# A Nanobody Against a Cytoplasmic Protein from Paraburkholderia lacunae

A helix-borne tyrosine dominates this site on a cytoplasmic protein from Paraburkholderia lacunae, touching all three binding loops (CDRs) of the starting nanobody. Structures and binding verdicts here all come from computation, not experiment.

Target, possibly a single domain: MIEDRDLALEVSNRMLKINASIDDSIIFVQQHCSVEEIERFKMAMGEVMYKVFEEALIPIYKKHPDLVPKGQRVSGIND

Starting nanobody: QVQLVESGGGLVQAGGTLKLSCAASGSISDLVRMAWYRQAPGKQRELVASIRIGGRTEYADSVKGRFTISKDNAENTLYLRMNSLKPEDTAVYYCKAEKVDATTLVAYWGQGTQVTVSS

Here is the predicted structure of the unmutated complex.
């Protein structure tokens, strides 16, 4: 994906921040919305987070496996 | 946790049809992708077909037009309909399910079901 390790690290951190914001939004929905709305939103946002892994994070980690955050599992990389 | 149990494997003659099932149970409401993989003796495990929670499917080139992946959301069961089977399709077929969160993509696997295609 990205050859330079320092740039790959920066991009990967930006992608993780996007997923963290999505996760924060799920938490907000869980606290304020109906069970049906929670289920729909979690399913939809799961697709988005998966796409961030598929299109950005996994290609970066295949080139730079040491960038996977310590203690985290990523299917196809360190499983 | 997620448990996956495959069934429907067996012995079939070339040109025949089989339908594999994978029953999913446990904490399954947040699965984002399910897939079938296969592993023939002496070979690496390979993707056969996958389906995303939104319904989008992918197929290996070697099975396109012969195999169909589908999911019954009410029964939480993944299917693989295999038509026009060839001896080369002989393998153990595994069900895979994936969950995602902000920092992890976690895979769960079934025990596998044997498919043997005789010539």
């Amino acid at each position: 994906m990205i050859e330079d390790r320092d740039l790959a690290l920066e991009v990967s951190n930006r992608m993780l921040k996007i997923n963290a914001s999505i996760d924060d939004s799920i938490i907000f929905v869980q606290q304020h919305c109906s069970v049906e709305e929670i289920e729909r939103f979690k399913m939809a946002m799961g697709e988005v987070m998966y796409k961030v892994f598929e299109e950005a994070l996994i290609p970066i980690y295949k080139k730079h496996p040491d960038l996977v955050p310590k203690g985290q599992r990523v299917s196809g990389i360190n499983d | 946790q997620v448990q996956l149990v495959e069934s429907g494997g067996g012995l079939v003659q070339a040109g025949g049809t089989l339908k594999l099932s994978c029953a999913a149970s446990g904490s399954i409401s947040d699965l984002v992708r399910m897939a079938w993989y296969r592993q023939a003796p002496g070979k690496q495990r390979e993707l056969v077909a996958s389906i995303r929670i939104g319904g989008r499917t992918e197929y290996a080139d070697s099975v396109k037009g012969r195999f169909t992946i589908s999911k019954d959301n009410a029964e939480n069961t993944l299917y693989l309909r295999m038509n026009s089977l060839k001896p080369e399709d002989t393998a153990v077929y595994y069900c895979k399910a994936e969950k995602v969160d902000a920092t992890t993509l976690v895979a769960y696997w079934g025990q596998g079901t044997q498919v043997t295609v005789s010539s």

Numbering is sequential along each chain, not by an antibody scheme. The target's tyrosine, Tyr50, lies beside nonpolar Met49 and Phe53 and charged Glu47, Lys51 and Glu54. The nanobody's CDR3 also reaches the helical surface around target Asn19 and the loop carrying target Gln72, Arg73 and Ser75.

Every swap is in the nanobody, and each variant is compared with the parent sequence, the best design so far.

## Arg52→His and Leu105→Pro

Arg52 in CDR2 forms salt bridges with target Glu47 and Glu54. Leu105 in CDR3 rests against target Tyr50 and Phe53, its backbone hydrogen-bonded to Arg73 and Ser75. Predicted binding after these swaps is worse than the parent's. Histidine gives up the salt bridges, and proline loses the bond to Arg73. Proline lacks a backbone NH and may suit this pairing poorly, though neither swap is isolated.

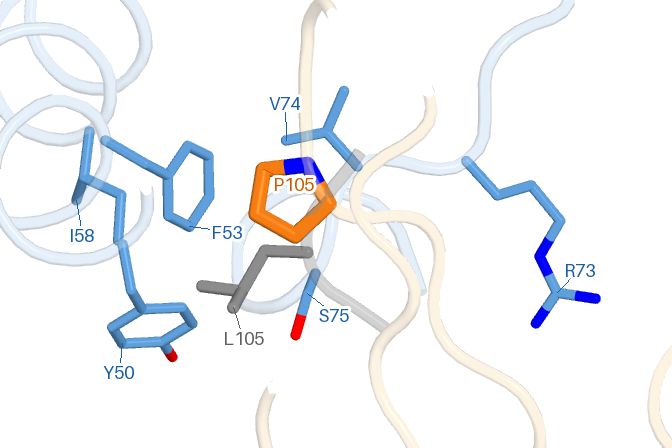
Leu105→Pro near target Tyr50, Phe53, Arg73 and Ser75, with the old side chain gray, the new one orange and target residues blue. These views use one predicted model apiece and draw its polar contacts as dashes; the discussion ignores those that don't recur across predictions.

## Asp101→Val and Thr103→Leu

In CDR3, Asp101 only grazes the target, while Thr103 hydrogen-bonds to target Gln72. Were the nanobody to adopt both swaps, the expected result would be a large loss of binding. Val101 finds no steady partner, and Leu103 meets target Ala20 instead of Gln72. Losing the threonine hydroxyl may contribute, as may the lost backbone bond between nanobody Leu105 and target Arg73.

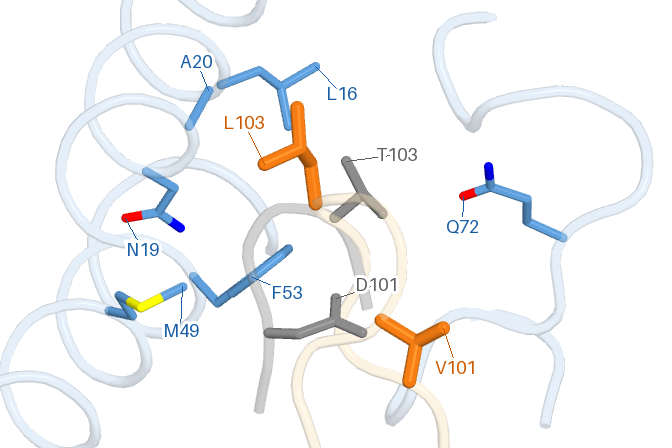
Asp101→Val and Thr103→Leu near target Asn19, Ala20 and Gln72.

## Ile53→Asn

Ile53 in CDR2 leans on target Met43 and Glu47. I'd call this swap neutral for predicted binding. Asparagine retains only the Met43 contact, suggesting that isoleucine's nonpolar bulk contributes little here.

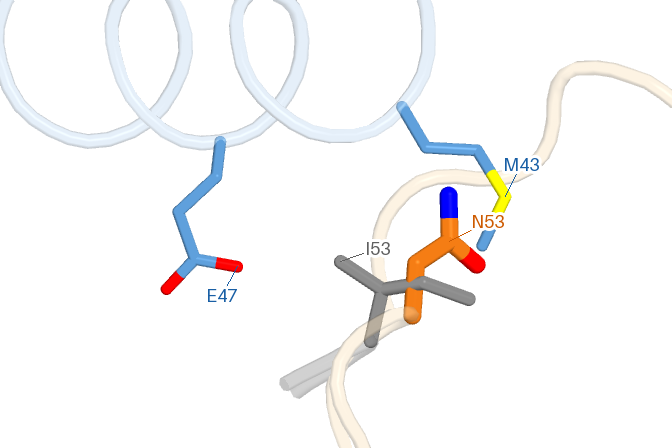
Ile53→Asn beside target Met43 and Glu47.

## Asp101→Gly and Leu105→Tyr

Asp101 sits at the fringe of the interface, whereas Leu105 covers target Tyr50 and Phe53. With these swaps, the nanobody ends up binding about as well as before in the model. Tyrosine keeps the backbone bonds and extends to target Ile58, while glycine remains peripheral. A larger ring apparently fits without a net benefit, so the parent stays.

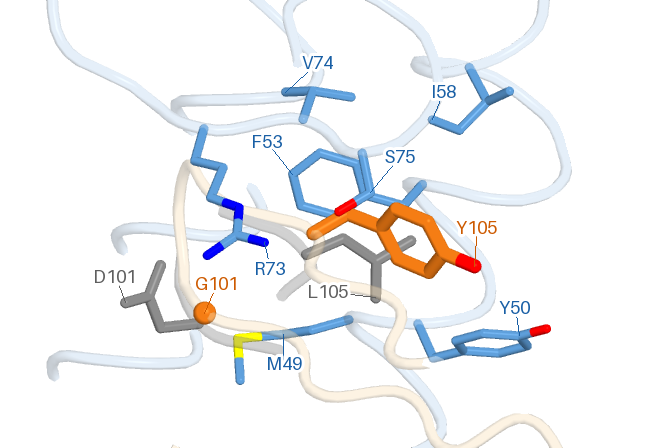
Asp101→Gly and Leu105→Tyr near target Tyr50, Phe53 and Ile58.

## Arg52→Asp

This swap reverses the charge that pairs with target Glu47 and Glu54. With it in place, the target is predicted to be engaged about as well as by the parent. Aspartate sits near the like-charged Glu47, while nanobody Glu98 gains a hydrogen bond to target Tyr50. The salt bridges seem dispensable, perhaps because arginine also lies uncomfortably close to target Lys51.

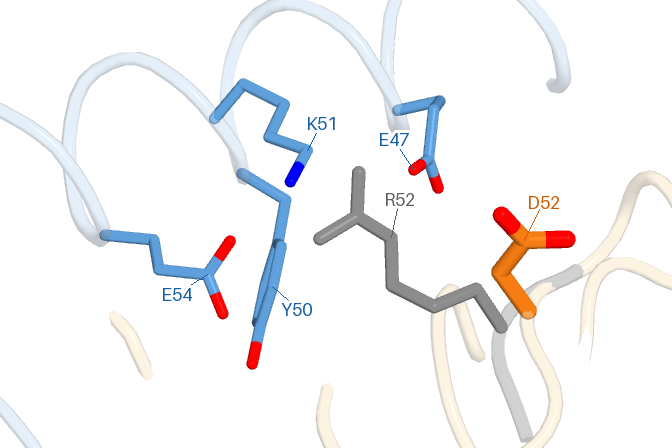
Arg52→Asp among target Glu47, Tyr50, Lys51 and Glu54.

## Ala102→Pro and Val106→Leu

In CDR3, Ala102 nestles against target Asn19, Ala20 and Asp23, and Val106 brushes Arg73. Put simply, the pair is predicted to make the nanobody stick more tightly. Proline keeps alanine's contacts, and leucine stays marginal. Nanobody Lys96 gains a salt bridge to target Asp79, and nanobody Thr104 a hydrogen bond to the Arg73 backbone. Proline may stiffen the loop in a useful shape, although the credit cannot be divided. Both swaps enter the parent sequence.

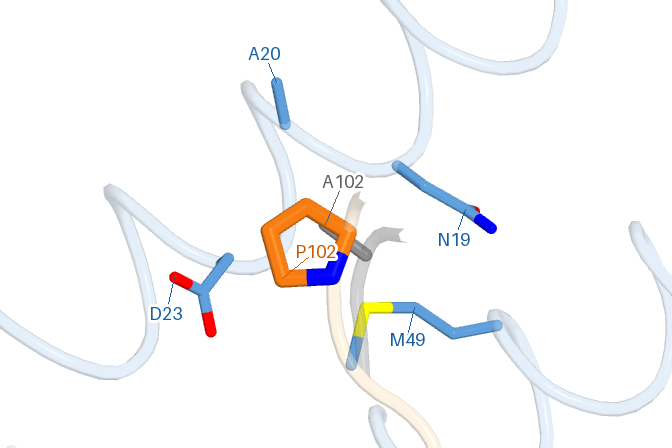
Ala102→Pro against target Asn19, Ala20 and Asp23.

## Gly54→Trp and Val100→Trp

The backbone of Gly54 in CDR2 hydrogen-bonds to target Glu47, and Val100 in CDR3 contacts target Met49 and Phe53. Computed binding after these swaps is far worse than the parent's. The tryptophans reach target Met43 and Tyr50 respectively, but the Glu47 bond disappears and nanobody Val32 leaves Gly46 and Tyr50. The added bulk probably pries CDR1 off the helix.

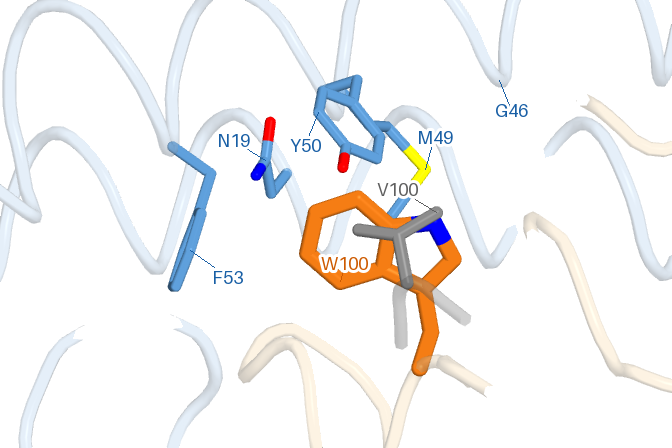
Val100→Trp beside target Gly46, Met49, Tyr50 and Phe53.

## Glu98→Ile and Leu105→Met

Glu98 in CDR3 hydrogen-bonds to target Ser75, and Leu105 lies against Tyr50, Phe53 and Ser75. Were the nanobody to take on these swaps, the predicted result would be a loss of binding. Ile98 touches Tyr50 instead, methionine stretches to target Ile58, and nanobody Arg33 loses its hydrogen bond to Tyr50. The new nonpolar contacts may not repay the polar ones surrendered.

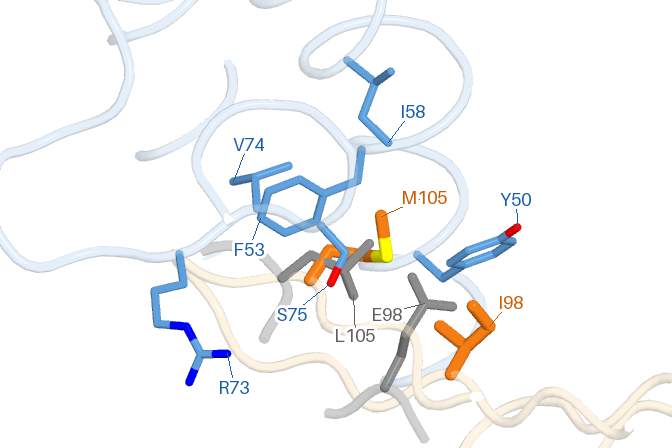
Glu98→Ile and Leu105→Met near target Tyr50, Ile58 and Ser75.

## Thr103→Ser and Ala107→Gln

Thr103 bonds to target Gln72, while Ala107 in CDR3 fits against target Ser75 and Asp79. I'd call this pair a heavy loser for predicted binding. Ser103 holds Gln72 through its backbone, and Gln107 bonds to the Ser75 backbone. However, nanobody Lys96 and Glu98 both release Ser75, and the Asp79 salt bridge breaks. Glutamine may crowd this polar cluster, though serine could share the blame.

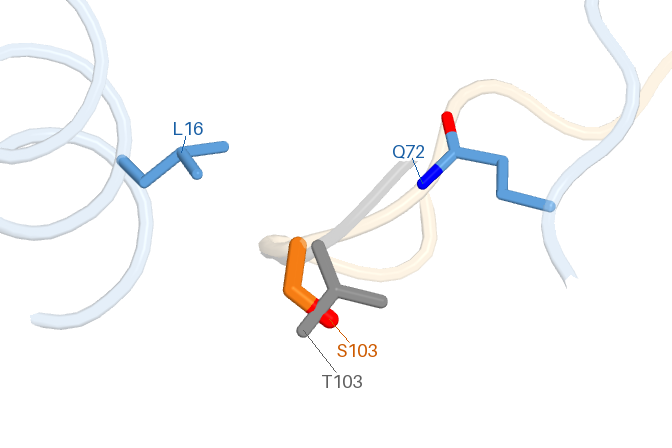
Thr103→Ser near target Leu16 and Gln72.

## Arg52→Gln and Gly54→Pro

Arg52 bridges to target Glu47 and Glu54, and nanobody Gly54 offers Glu47 a backbone hydrogen bond. As for these swaps, modelled binding ends up about where it was. Glutamine keeps only the Tyr50 contact, and proline merely skims Glu47. CDR2's polar links to the glutamates again look expendable.

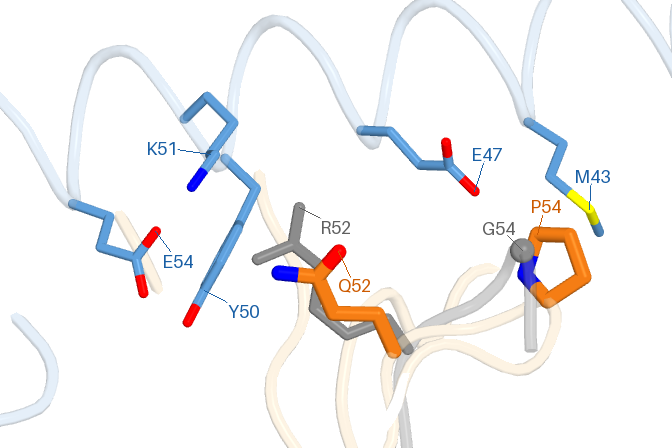
Arg52→Gln and Gly54→Pro near target Glu47, Tyr50 and Glu54.

## Leu105→Ile

Leu105 contacts target Tyr50 and Phe53 and pairs backbones with Ser75. With its isomer in place, the target is predicted to be engaged better than by the parent. Isoleucine keeps the same partners, while nanobody Glu98 adds contact and a hydrogen bond with Tyr50. Branching nearer the backbone may favor an extended conformation and a snugger fit against the rings. The swap is carried forward.

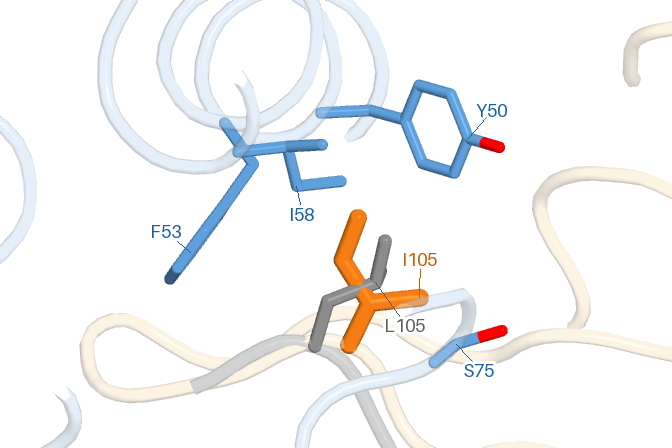
Leu105→Ile against target Tyr50, Phe53, Ile58 and Ser75.

## Arg33→Ser and Glu98→Gln

Arg33 in CDR1 lies along target Tyr50 and hydrogen-bonds to it, while Glu98 bonds to both Tyr50 and Ser75. Put simply, these swaps are expected to make the nanobody stick much less tightly. Serine scarcely reaches Tyr50. Glutamine holds that ring but lets go of Ser75, as does nanobody Lys96. Weakening the hold on both target residues at once is the likely cost.

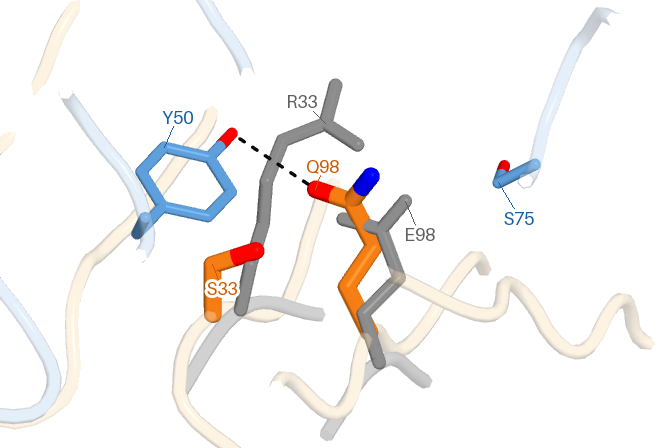
Arg33→Ser and Glu98→Gln near target Tyr50 and Ser75.

## Ala107→Asn

The methyl group of Ala107 sits against target Ser75 and Asp79. Predicted binding after this lone swap is far worse than the parent's. The complex cannot be placed reliably, so no new contacts can be described. Together with the glutamine variant, this suggests little room for a larger, polar side chain.

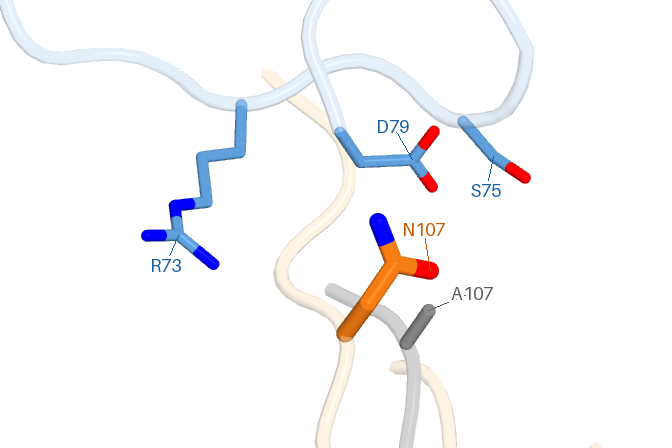
Ala107→Asn near target Arg73, Ser75 and Asp79.

## Gly54→Ser and Pro102→Leu

Gly54 bonds through its backbone to target Glu47, and Pro102 rests on target Asn19 and Asp23. Were the nanobody to accept both swaps, the computed result would be a large loss of binding. Serine still bonds to Glu47, but leucine hardly touches the target, and nanobody Val100 loses Gly46 and Phe53. The CDR3 tip appears to be unseated, plausibly because leucine is bulkier and less rigid than proline.

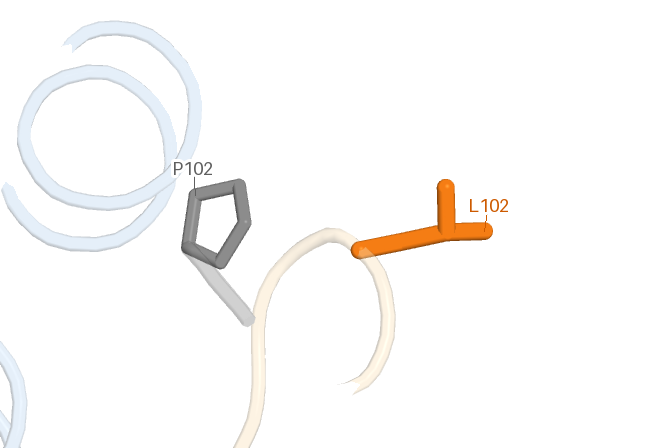
Pro102→Leu, with the old binder laid onto the new pose and no target residue close enough to be drawn.

## Ile53→Gly

This swap removes the side chain touching target Met43 and Glu47. I'd call it neutral for modelled binding. The backbone hydrogen bond to Glu47 passes from nanobody Gly54 to Gly53, and nanobody Arg33 loses its bond to target Tyr50. As with asparagine, the isoleucine seems little missed.

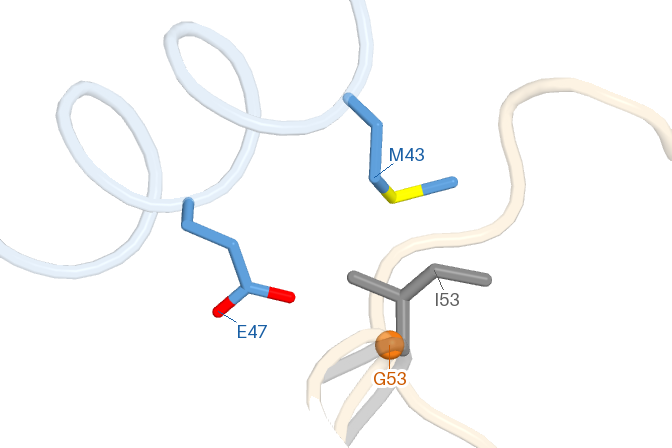
Ile53→Gly beside target Met43 and Glu47.

## Ile105→Arg and Leu106→Ile

Ile105 covers target Tyr50 and Phe53, while Leu106 only brushes Ser75. With this pair, the nanobody ends up binding far worse in the prediction. Ile106 stays peripheral, yet arginine gains a salt bridge to target Glu54 and hydrogen bonds to Tyr50 and the Ser75 backbone. These contacts do not explain the result. One possibility is the cost of stripping water from a charge placed against a nonpolar patch.

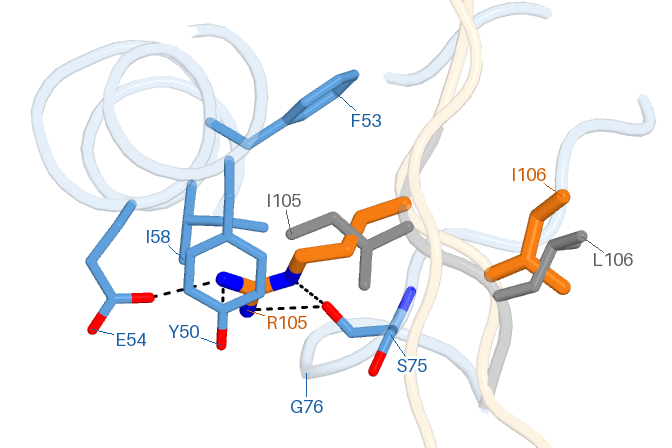
Ile105→Arg and Leu106→Ile near target Tyr50, Phe53, Glu54 and Ser75.

## Arg52→His and Ile53→Tyr

Arg52 pairs with target Glu47 and Glu54 but lies near Lys51, and Ile53 contacts target Met43 and Glu47. With both swaps in place, the target is predicted to be engaged better than by the parent. Histidine hydrogen-bonds to Glu47 and touches Tyr50 without the repulsion from Lys51, while tyrosine lies on Met43. Other replacements for Arg52 bring no gain, so charge relief alone seems insufficient. The rings may fit the helix better, though neither is tested alone. Both swaps are kept.

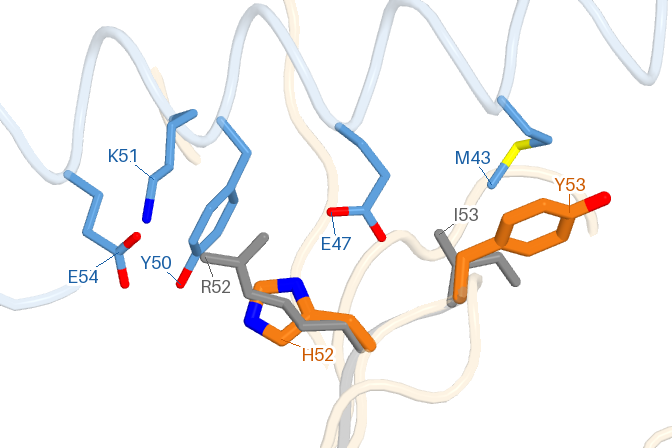
Arg52→His and Ile53→Tyr near target Met43, Glu47, Tyr50 and Lys51.

## What the target asks of a binder

The best design combines Arg52→His, Ile53→Tyr, Ala102→Pro, Leu105→Ile and Val106→Leu. It is predicted to bind far better than the starting nanobody, with a confidently modelled interface.

Final nanobody: QVQLVESGGGLVQAGGTLKLSCAASGSISDLVRMAWYRQAPGKQRELVASIHYGGRTEYADSVKGRFTISKDNAENTLYLRMNSLKPEDTAVYYCKAEKVDPTTILAYWGQGTQVTVSS

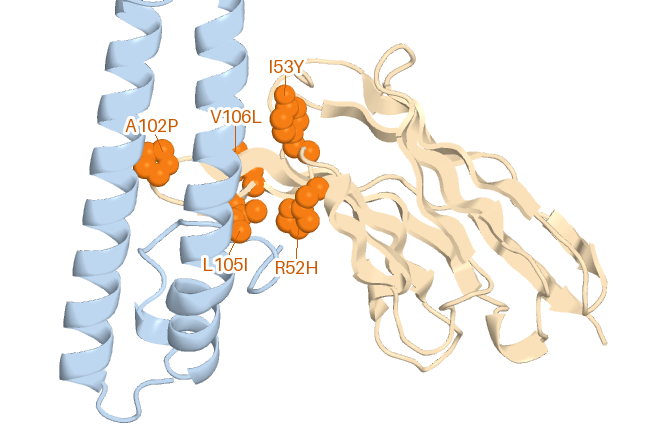
The whole final complex, with the target pale blue, the binder pale orange and side chains that differ from the start as orange spheres.

The predictions favor compact nonpolar side chains over target Gly46, Met49, Tyr50 and Phe53, supplied by nanobody Val32, Val100 and Ile105. They also favor a polar network around that core: nanobody Arg33 and Glu98 bond to Tyr50, Lys96 and Glu98 to Ser75, and Lys96 pairs with Asp79. Nanobody Pro102 suits the surface at target Asn19, Thr103 and Thr104 hold the target loop at Gln72 and Arg73, and position 107 does best with little alanine.

Nanobody positions 52 and 53 are more forgiving and need no salt bridges, with histidine and tyrosine the preferred pair. The predictions argue against enlarging Ala107 and, less directly because the swaps come in pairs, against bulk at 100 or 102, proline or arginine at 105, and replacing Glu98 or Thr103. On this target, an added contact appears to be worth little if it disturbs the hold on Tyr50 and Ser75.